# A helical minibinder against a Phytophthora RRM domain

The surface covered by this binder was a set of strands and their neighboring loops on an RRM domain-containing protein from Phytophthora, whose sequence here may be just one domain. All structures and outcomes below reflect how a prediction model saw the interface, and none came from an experiment.

Target sequence: MLSTHVSVIGLHWKTDETRLREVFANYGTLEEADLVTPEYSSMHLWASLVYSTFDEALEATSEMNGQELDGRLLRVSIVDPPMEDDPAAN

Starting binder, 90 residues: PSKKERYEAYMAFIYREAALTNLAQIKLELKKEGKLTKDKEKKIEEMKALVPKIKPKNLLRVVFLLAQAVDNPDKFESVYKEFKQIVKNQ

Structure prediction before any mutation:
């Protein structure tokens, strides 16, 4: 499985999309970068990224998992979200 | 599983990872303030072990609850008590 989807968990509430793109564009071309706000919160808790290639997603994960951004520890991982890569949803 | 069931499982995974990340951050914030004690370390490890047992309907509430102690380490004890109550009542 060669997913290009990356989740970034643990973001500081001040980290906006511009900052997120600045940091993660260092690892490749971002097709999508979305800050995800839970239904019951005005603060986003994580981000969903899509790179152009698996190698870029892998590099981003390898470089940023366990690193700090804006004083917060990040958990960065390659994921397989069901809505974009889930043929069983047919 | 259905598309809805796969999405709900994926979101539960994200929120469990977020809860664990918040617990790691709580430990760091307590340490930075010189307030990390063996008692608090034990409580943090206990909460980490309980995260997989939190039902999906309560996960986002737990993530938000733990974030309060990330933002204000002096709330650790009240956050711990409420965490235990959520687990006990589910």
């Amino acid at each position: 499985m060669l997913s290009t989807h990356v989740s970034v968990i643990g973001l500081h509430w001040k980290t906006d999309e511009t900052r997120l793109r600045e940091v993660f564009a260092n690892y490749g071309t971002l097709e999508e970068a979305d800050l995800v706000t839970p239904e019951y919160s005005s603060m986003h808790l994580w981000a969903s990224l899509v790179y152009s290639t698996f190698d870029e997603a892998l590099e981003a994960t390898s470089e940023m998992n366990g690193q700090e951004l804006d004083g917060r520890l990040l958990r960065v991982s390659i994921v397989d979200p069901p809505m974009e890569d889930d043929p069983a949803a047919n | 599983p259905s598309k809805k069931e796969r999405y709900e499982a994926y979101m539960a995974f994200i929120y469990r990872e977020a809860a664990l990340t918040n617990l790691a951050q709580i430990k760091l914030e307590l340490k930075k303030e010189g307030k990390l004690t063996k008692d608090k370390e034990k409580k943090i490890e206990e909460m980490k072990a309980l995260v997989p047992k939190i039902k999906p309907k309560n996960l986002l509430r737990v993530v938000f609850l733990l974030a309060q102690a990330v933002d204000n380490p002096d709330k650790f004890e009240s956050v711990y008590k409420e965490f235990k109550q959520i687990v006990k009542n589910q």

At the start, binder helix 1 ran from the target's proline-rich tail, past Trp46 and Ile9, to Arg72 and Leu73. Helix 3 met target Pro38, Leu45 and Arg72. A script chose the changes, all in the binder, and each candidate was built from the best design so far and compared with it.

## Helix 1, from Leu73 to the target's tail

The first candidate combined p.Ala24Pro and p.Leu28Val, and the predicted effect was negative. Binder Leu28 had rested against target Leu73, which the shorter valine only grazed. Position 24 stayed at the fringe of Leu73, while binder Thr21 gained contact with target Gly10. Lost reach and proline's tendency to disturb a helix were both plausible causes, and the starting design was kept.

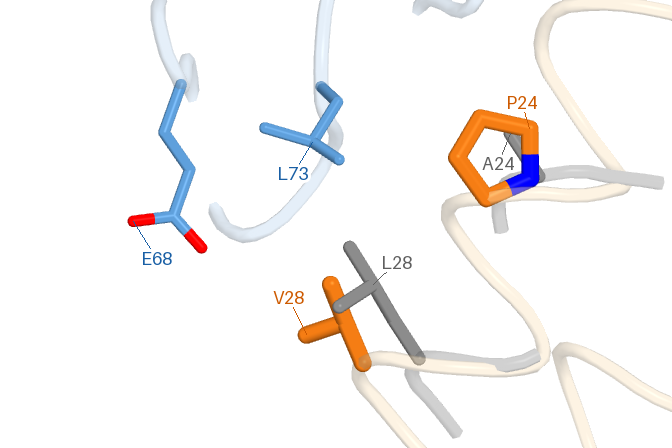
Binder changes p.Ala24Pro and p.Leu28Val near target Glu68 and Leu73, with old side chains gray, new ones orange and target residues blue. The close-ups each come from a single predicted structure, whose polar contacts are dashed; the description keeps to bonds found in a majority of the models.

With p.Tyr10Trp and p.Gln25Tyr, the modelled interaction became much weaker. Binder Tyr10 had lain against target Val79, Pro81 and Pro82, and Gln25 had hydrogen-bonded to the backbone of target Gly71 and Leu73. The candidate could not be placed reliably on the target. Either larger ring may have crowded its site, and neither was retained.

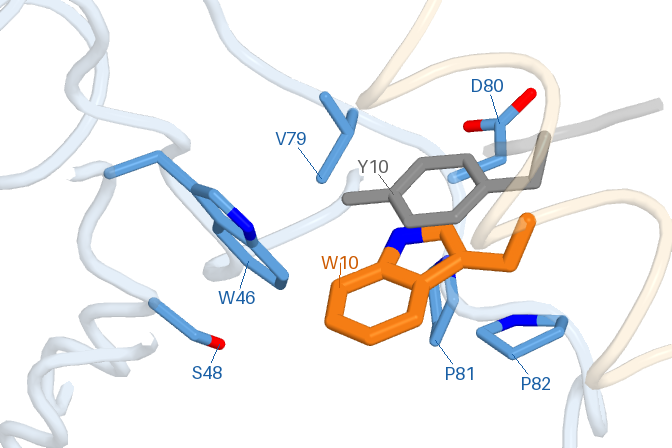
Binder p.Tyr10Trp among target Trp46, Val79, Pro81 and Pro82.

Pairing p.Arg6His with p.Ala24Met left the modelled interaction about the same. Binder Arg6 had touched target Pro82 and formed a salt bridge with Asp86. Histidine kept Pro82 and traded the bridge for contact with target Asp80, including a backbone hydrogen bond. Met24 reached target Leu73 more fully than alanine, but binder Val63 lost target Leu45. Gains and losses may have cancelled, and the pair was set aside.

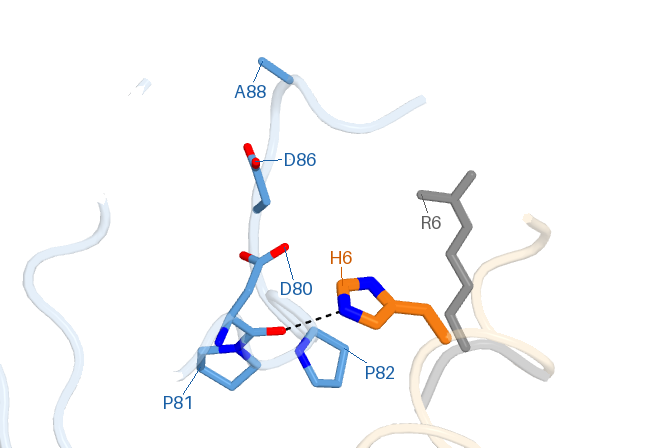
Binder p.Arg6His beside target Asp80, Pro82 and Asp86.

The predicted effect of p.Arg6Lys with p.Gln25Trp was strongly negative, and no dependable binding arrangement emerged. Lysine preserved the positive charge that had faced target Asp86, whereas tryptophan replaced a slender amide against the target backbone with a bulky ring. That made position 25 the likelier culprit, although the pair could not establish it. Both changes were dropped.

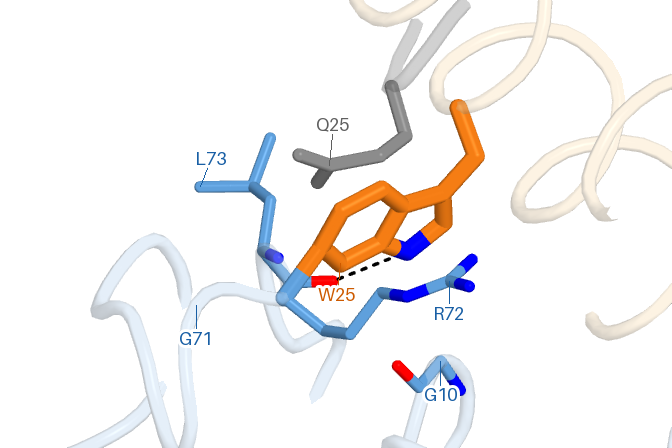
Binder p.Gln25Trp beside target Gly71, Arg72 and Leu73.

## The Pro38 loop and the contacts along helix 1

On helix 3, p.Leu60Val had an essentially neutral predicted effect. Valine still met target Pro38, as leucine had, suggesting that a smaller hydrophobic side chain sufficed. Elsewhere, binder Phe64 picked up target Met43, and binder Gln25 lost its hydrogen bond to target Gly71. The starting design remained the best design so far.

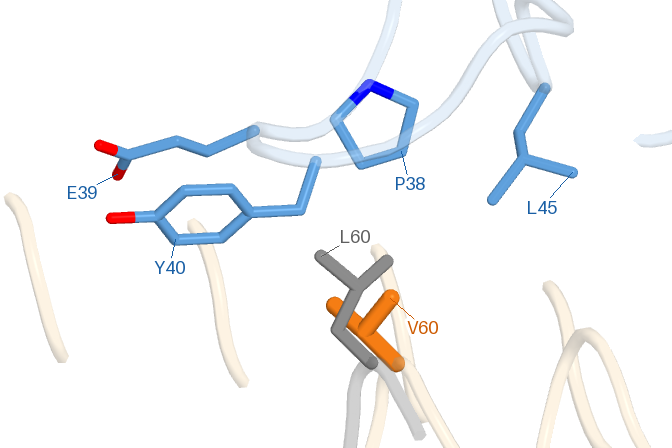
Binder p.Leu60Val near target Pro38, Tyr40 and Leu45.

Next came p.Tyr10Gly with p.Leu28Glu, which greatly weakened the modelled interaction and left the binder's position uncertain. Glycine removed the ring that had covered target Val79, Pro81 and Pro82, and it generally makes helices less stable. Glutamate put a charge where leucine had met target Leu73. Their separate costs could not be read from this candidate, which was discarded.

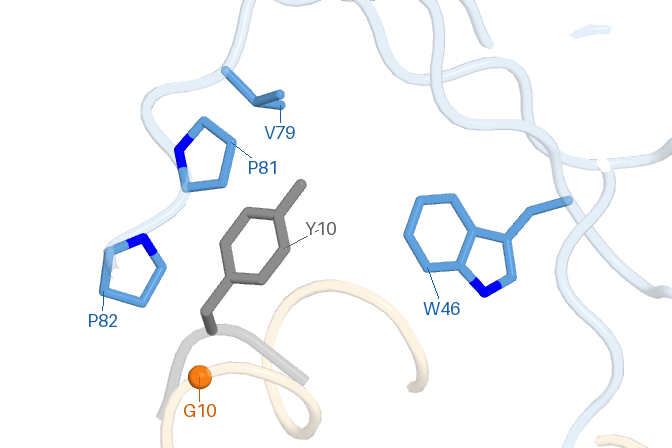
Binder p.Tyr10Gly, laid onto the earlier design's pose, with target Trp46, Val79, Pro81 and Pro82.

The single change p.Leu60Asp made the modelled interaction weaker. Aspartate lay against target Tyr40 and gave up the Pro38 contact that both leucine and valine had made. A short, charged side chain was probably a poor partner for proline's nonpolar ring, and Leu60 stayed.

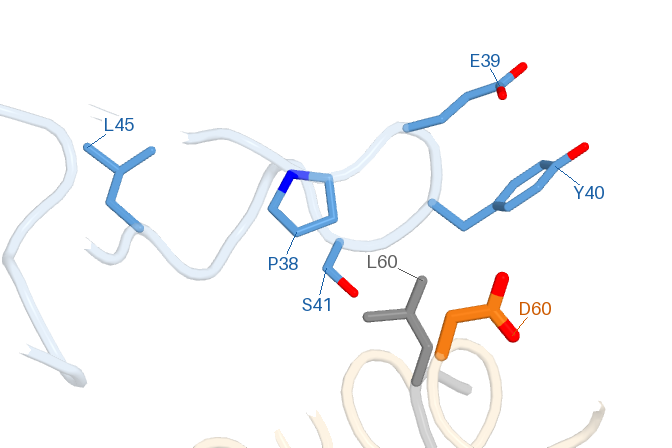
Binder p.Leu60Asp beside target Pro38, Glu39 and Tyr40.

Taken alone, p.Leu28Val had a negative predicted effect. Valine again only brushed target Leu73, and a new contact between binder Phe64 and target Ser41 did not compensate. Position 28 apparently needed a side chain long enough to reach Leu73. The change was not kept, and it showed that valine could have accounted for the first candidate's loss without the proline.

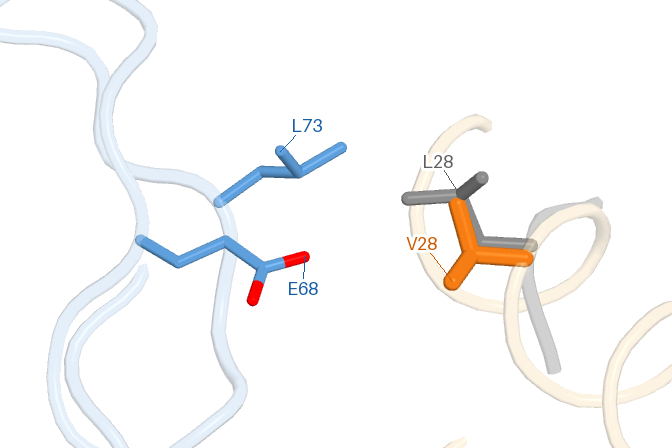
Binder p.Leu28Val facing target Glu68 and Leu73.

For p.Arg6Tyr, the predicted effect was large and negative. Tyrosine maintained the contact with target Pro82 but could not form the salt bridge with Asp86. That loss was an incomplete explanation, because the His6 candidate had also lacked the bridge and held level. Histidine's backbone hydrogen bond may have supplied a polar anchor that tyrosine lacked. Arg6 was retained.

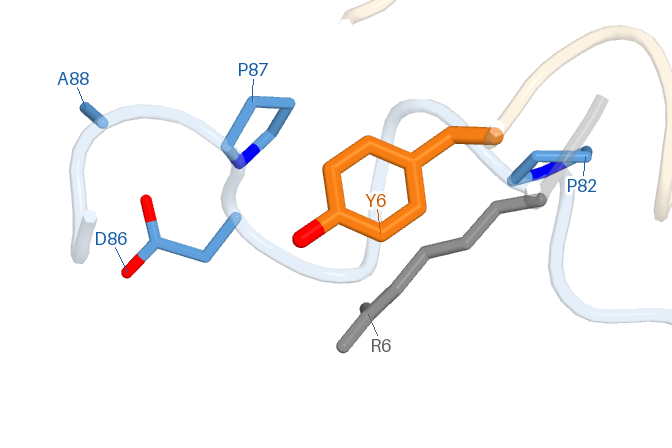
Binder p.Arg6Tyr near target Pro82, Asp86 and Pro87.

## The Gly71–Leu73 edge and the Leu45 flank

With p.Gln25Asn, the modelled interaction grew much stronger. Asparagine, one methylene shorter than glutamine, gave up the hydrogen bond to target Gly71. It kept the bond to the Leu73 backbone and the contact with Arg72, and now also nestled against Leu73. Binder Glu29 gained a salt bridge with target Arg72, binder Lys32 took over the Gly71 backbone, and binder Phe64 met target Ser41.

The shorter amide may have let the helix settle so that its neighbors could engage. This candidate became the best design so far, and Asn25 was carried forward.

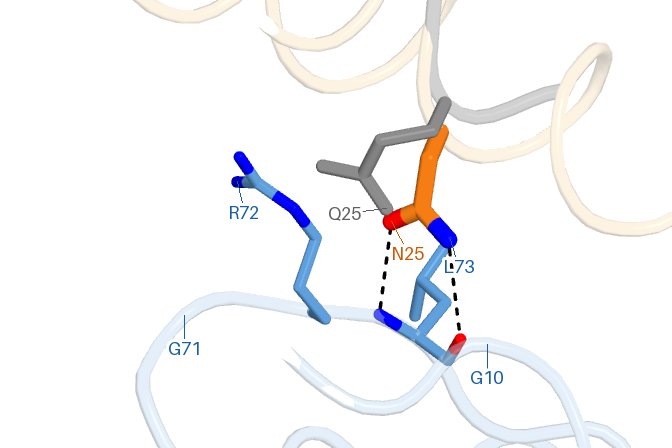
Binder p.Gln25Asn against target Gly71, Arg72 and Leu73.

Combining p.Ile14Met with p.Asn25Gln had a strongly negative predicted effect. Met14 touched target Ile9 as well as Trp46, and binder Leu60 gained target Leu45. Gln25 recovered its bond to target Gly71, but the salt bridge from binder Glu29 to target Arg72 vanished, and binder Tyr10 lost target Val79 and Pro81. Undoing the asparagine probably explained much of the decline, though methionine may have contributed. Neither change was adopted.

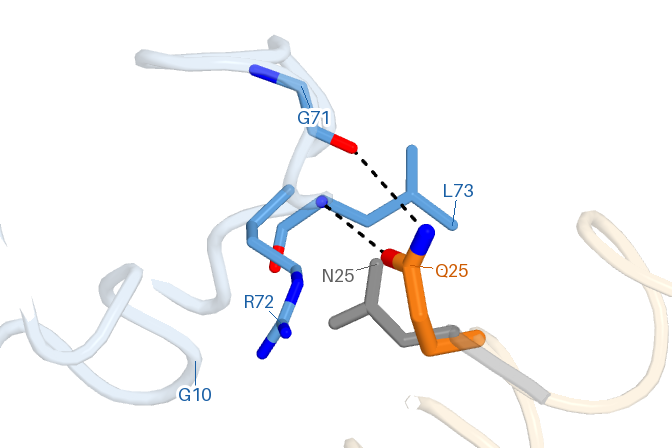
Binder p.Asn25Gln next to target Gly71, Arg72 and Leu73.

After p.Tyr15Leu, the modelled interaction was about as strong as before. Binder Tyr15 had leaned on target Leu45, while leucine made only a glancing contact with Trp46. On helix 3, Ala67 gained target Met43, Leu60 lost target Pro38, and Val63 lost target Leu45. This flank seemed able to rearrange at little cost, but the change offered no advantage and was left out.

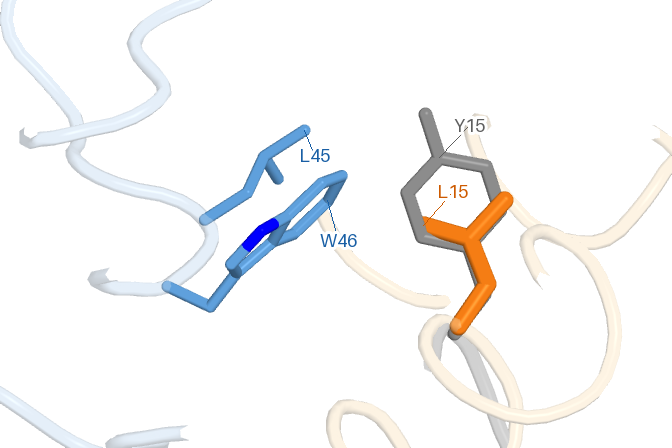
Binder p.Tyr15Leu near target Leu45 and Trp46.

The candidate carrying p.Ala24Trp and p.Leu60Phe showed a far weaker modelled interaction. Trp24 reached target Gly66 and Leu73, where alanine had made little contact. Phe60 kept target Pro38 and exchanged Tyr40 for Leu45, while binder Phe64 lost target Ser41 and Leu45. One or both rings may have made their contacts at the expense of the overall fit, and the pair was abandoned.

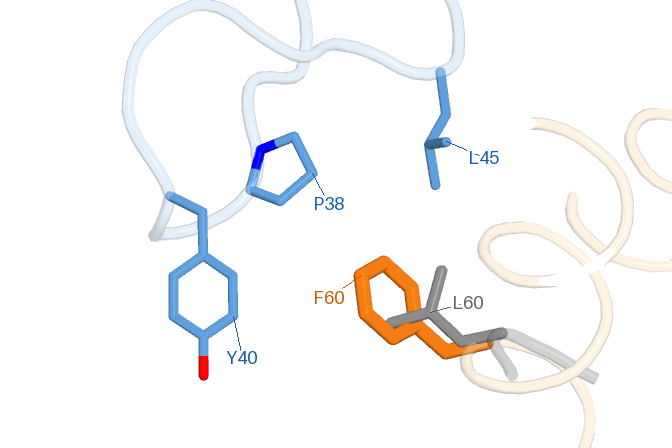
Binder p.Leu60Phe among target Pro38, Tyr40 and Leu45.

## The Trp46–proline patch and the rim around Arg72

Together, p.Tyr10Ile and p.Met11Leu had a large negative predicted effect. Isoleucine made no consistent contact with the target, vacating the tyrosine's place against Val79, Pro81 and Pro82. Leu11 only skimmed target Trp46, which methionine had reached well. Hydrophobicity alone seemed insufficient here, with shape and reach also mattering, although the two changes were not separated. Both were dropped.

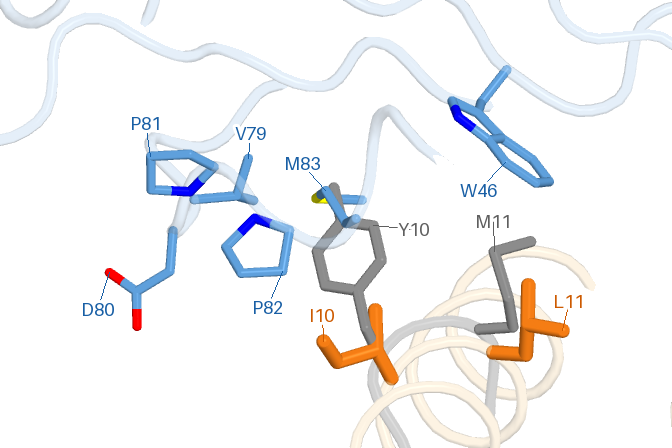
Binder p.Tyr10Ile and p.Met11Leu facing target Trp46, Val79, Pro81 and Pro82.

Introducing p.Asn25Tyr and p.Val70Ile weakened the modelled interaction sharply, leaving no trustworthy placement of the binder. Both original residues had touched target Arg72, and Asn25 had also bonded to the Leu73 backbone. Isoleucine was a modest enlargement, so suspicion fell on tyrosine: every candidate with an aromatic residue at position 25 had fared this way, though always alongside another change. The best design so far stood.

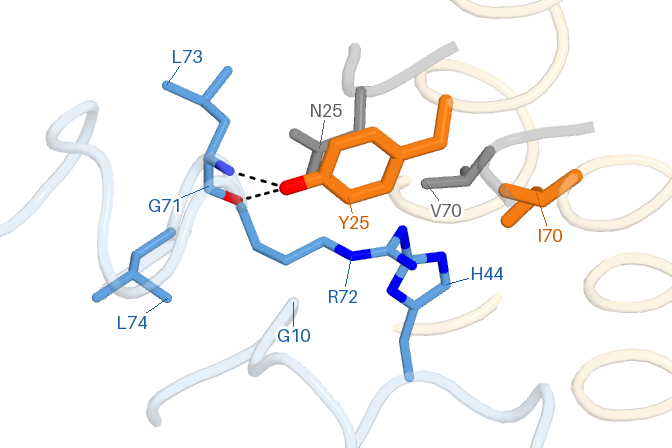
Binder p.Asn25Tyr and p.Val70Ile around target Gly71, Arg72 and Leu73.

The change p.Lys32Asn made no appreciable difference to the modelled interaction. Lysine had hydrogen-bonded to the backbone of target Gly71, whereas the shorter asparagine found no lasting partner. That bond therefore looked dispensable, perhaps because water competes well at an interface's rim. Lys32 remained in place.

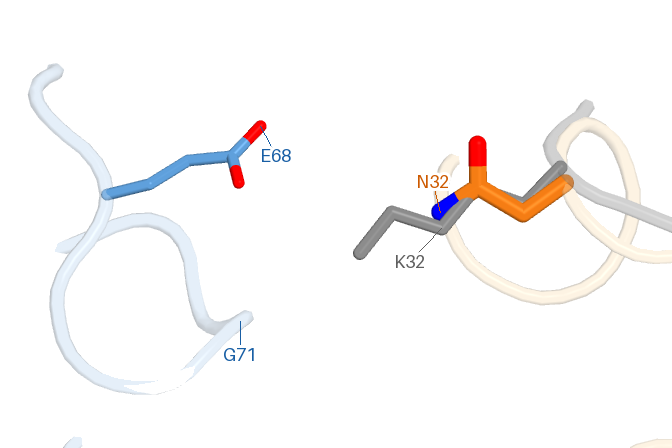
Binder p.Lys32Asn near target Glu68 and Gly71.

For p.Tyr10Phe with p.Ala67Met, the predicted effect was positive. Phenylalanine preserved the contacts with target Val79, Pro81 and Pro82 and added Trp46. On helix 3, Met67 lightly touched target Met43 and Leu45, where alanine had had no regular partner. Losing the hydroxyl may have suited the ring to its nonpolar surroundings, but neither change was tested alone. Both were carried forward in the new best design so far.

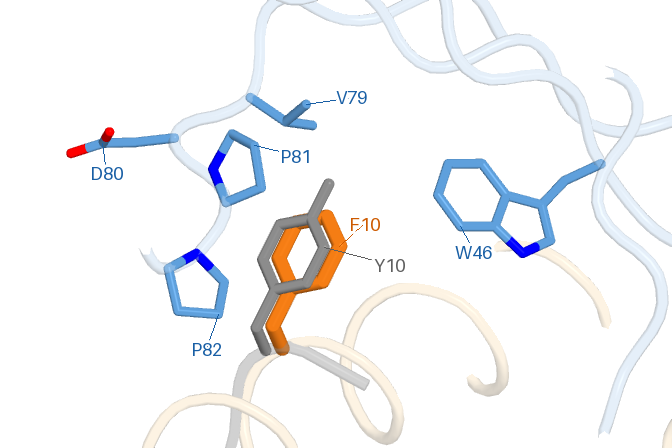
Binder p.Tyr10Phe against target Trp46, Val79, Pro81 and Pro82.

On that background, p.Leu28Glu left the modelled interaction essentially unchanged. Glutamate still lay against target Leu73, despite bringing its charge near the like charge of target Glu68, and binder Tyr7 gained target Pro87. Its methylene groups apparently supplied the reach that valine had lacked. This also pointed toward glycine as the main problem in the earlier Gly10 and Glu28 pairing, although the backgrounds differed. Leu28 was kept.

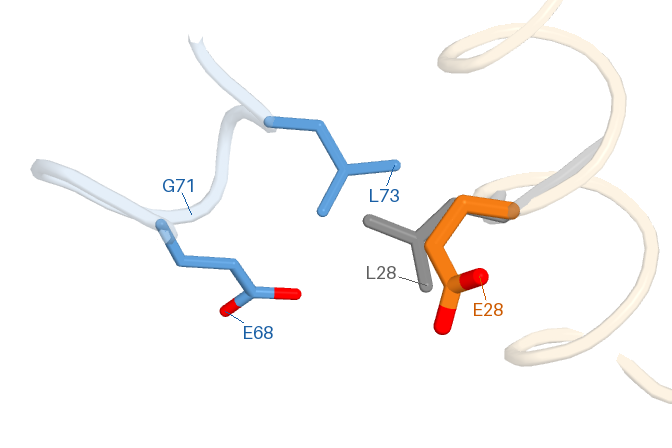
Binder p.Leu28Glu near target Glu68, Gly71 and Leu73.

## The whole interface and what the target favors

The best design overall carried p.Tyr10Phe, p.Gln25Asn and p.Ala67Met. Its modelled interaction was far stronger than that of the starting design, and its interface was predicted with confidence.

Final binder: PSKKERYEAFMAFIYREAALTNLANIKLELKKEGKLTKDKEKKIEEMKALVPKIKPKNLLRVVFLLMQAVDNPDKFESVYKEFKQIVKNQ

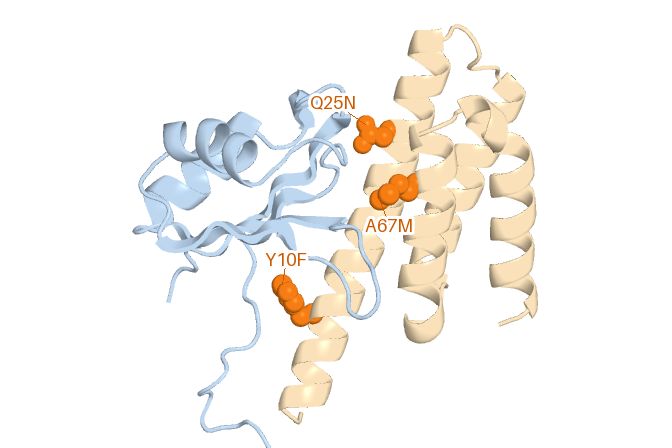
The final complex, with the target pale blue, the binder pale orange and the side chains that differ from the start shown as orange spheres.

The predictions most clearly favored a short amide at binder position 25, where asparagine bonded to the backbone of target Leu73 and sat against Arg72. Around it, binder Glu29 and Asp71 formed salt bridges with target Arg72, and binder Val70 added nonpolar contact. Binder Glu17 paired with target Arg75. These residues were not varied singly, so their individual worth remained unknown.

At binder position 10, the predictions favored a six-membered aromatic ring over target Val79, Pro81 and Pro82, with phenylalanine, introduced alongside Met67, also reaching Trp46. Binder Met11, Ile14 and Thr21 extended the contact across target Trp46 and Ile9. Position 28 appeared to need enough length to reach target Leu73, and position 60 a moderate hydrophobic side chain for target Pro38. Binder positions 15 and 32 each tolerated the substitution tried.

The predictions argued against tyrosine at binder position 6, valine at 28 and aspartate at 60, each tested alone. On the less certain evidence of paired changes, they also disfavored aromatic rings at 25, glycine, isoleucine or tryptophan at 10, and large rings at 24 and 60 together.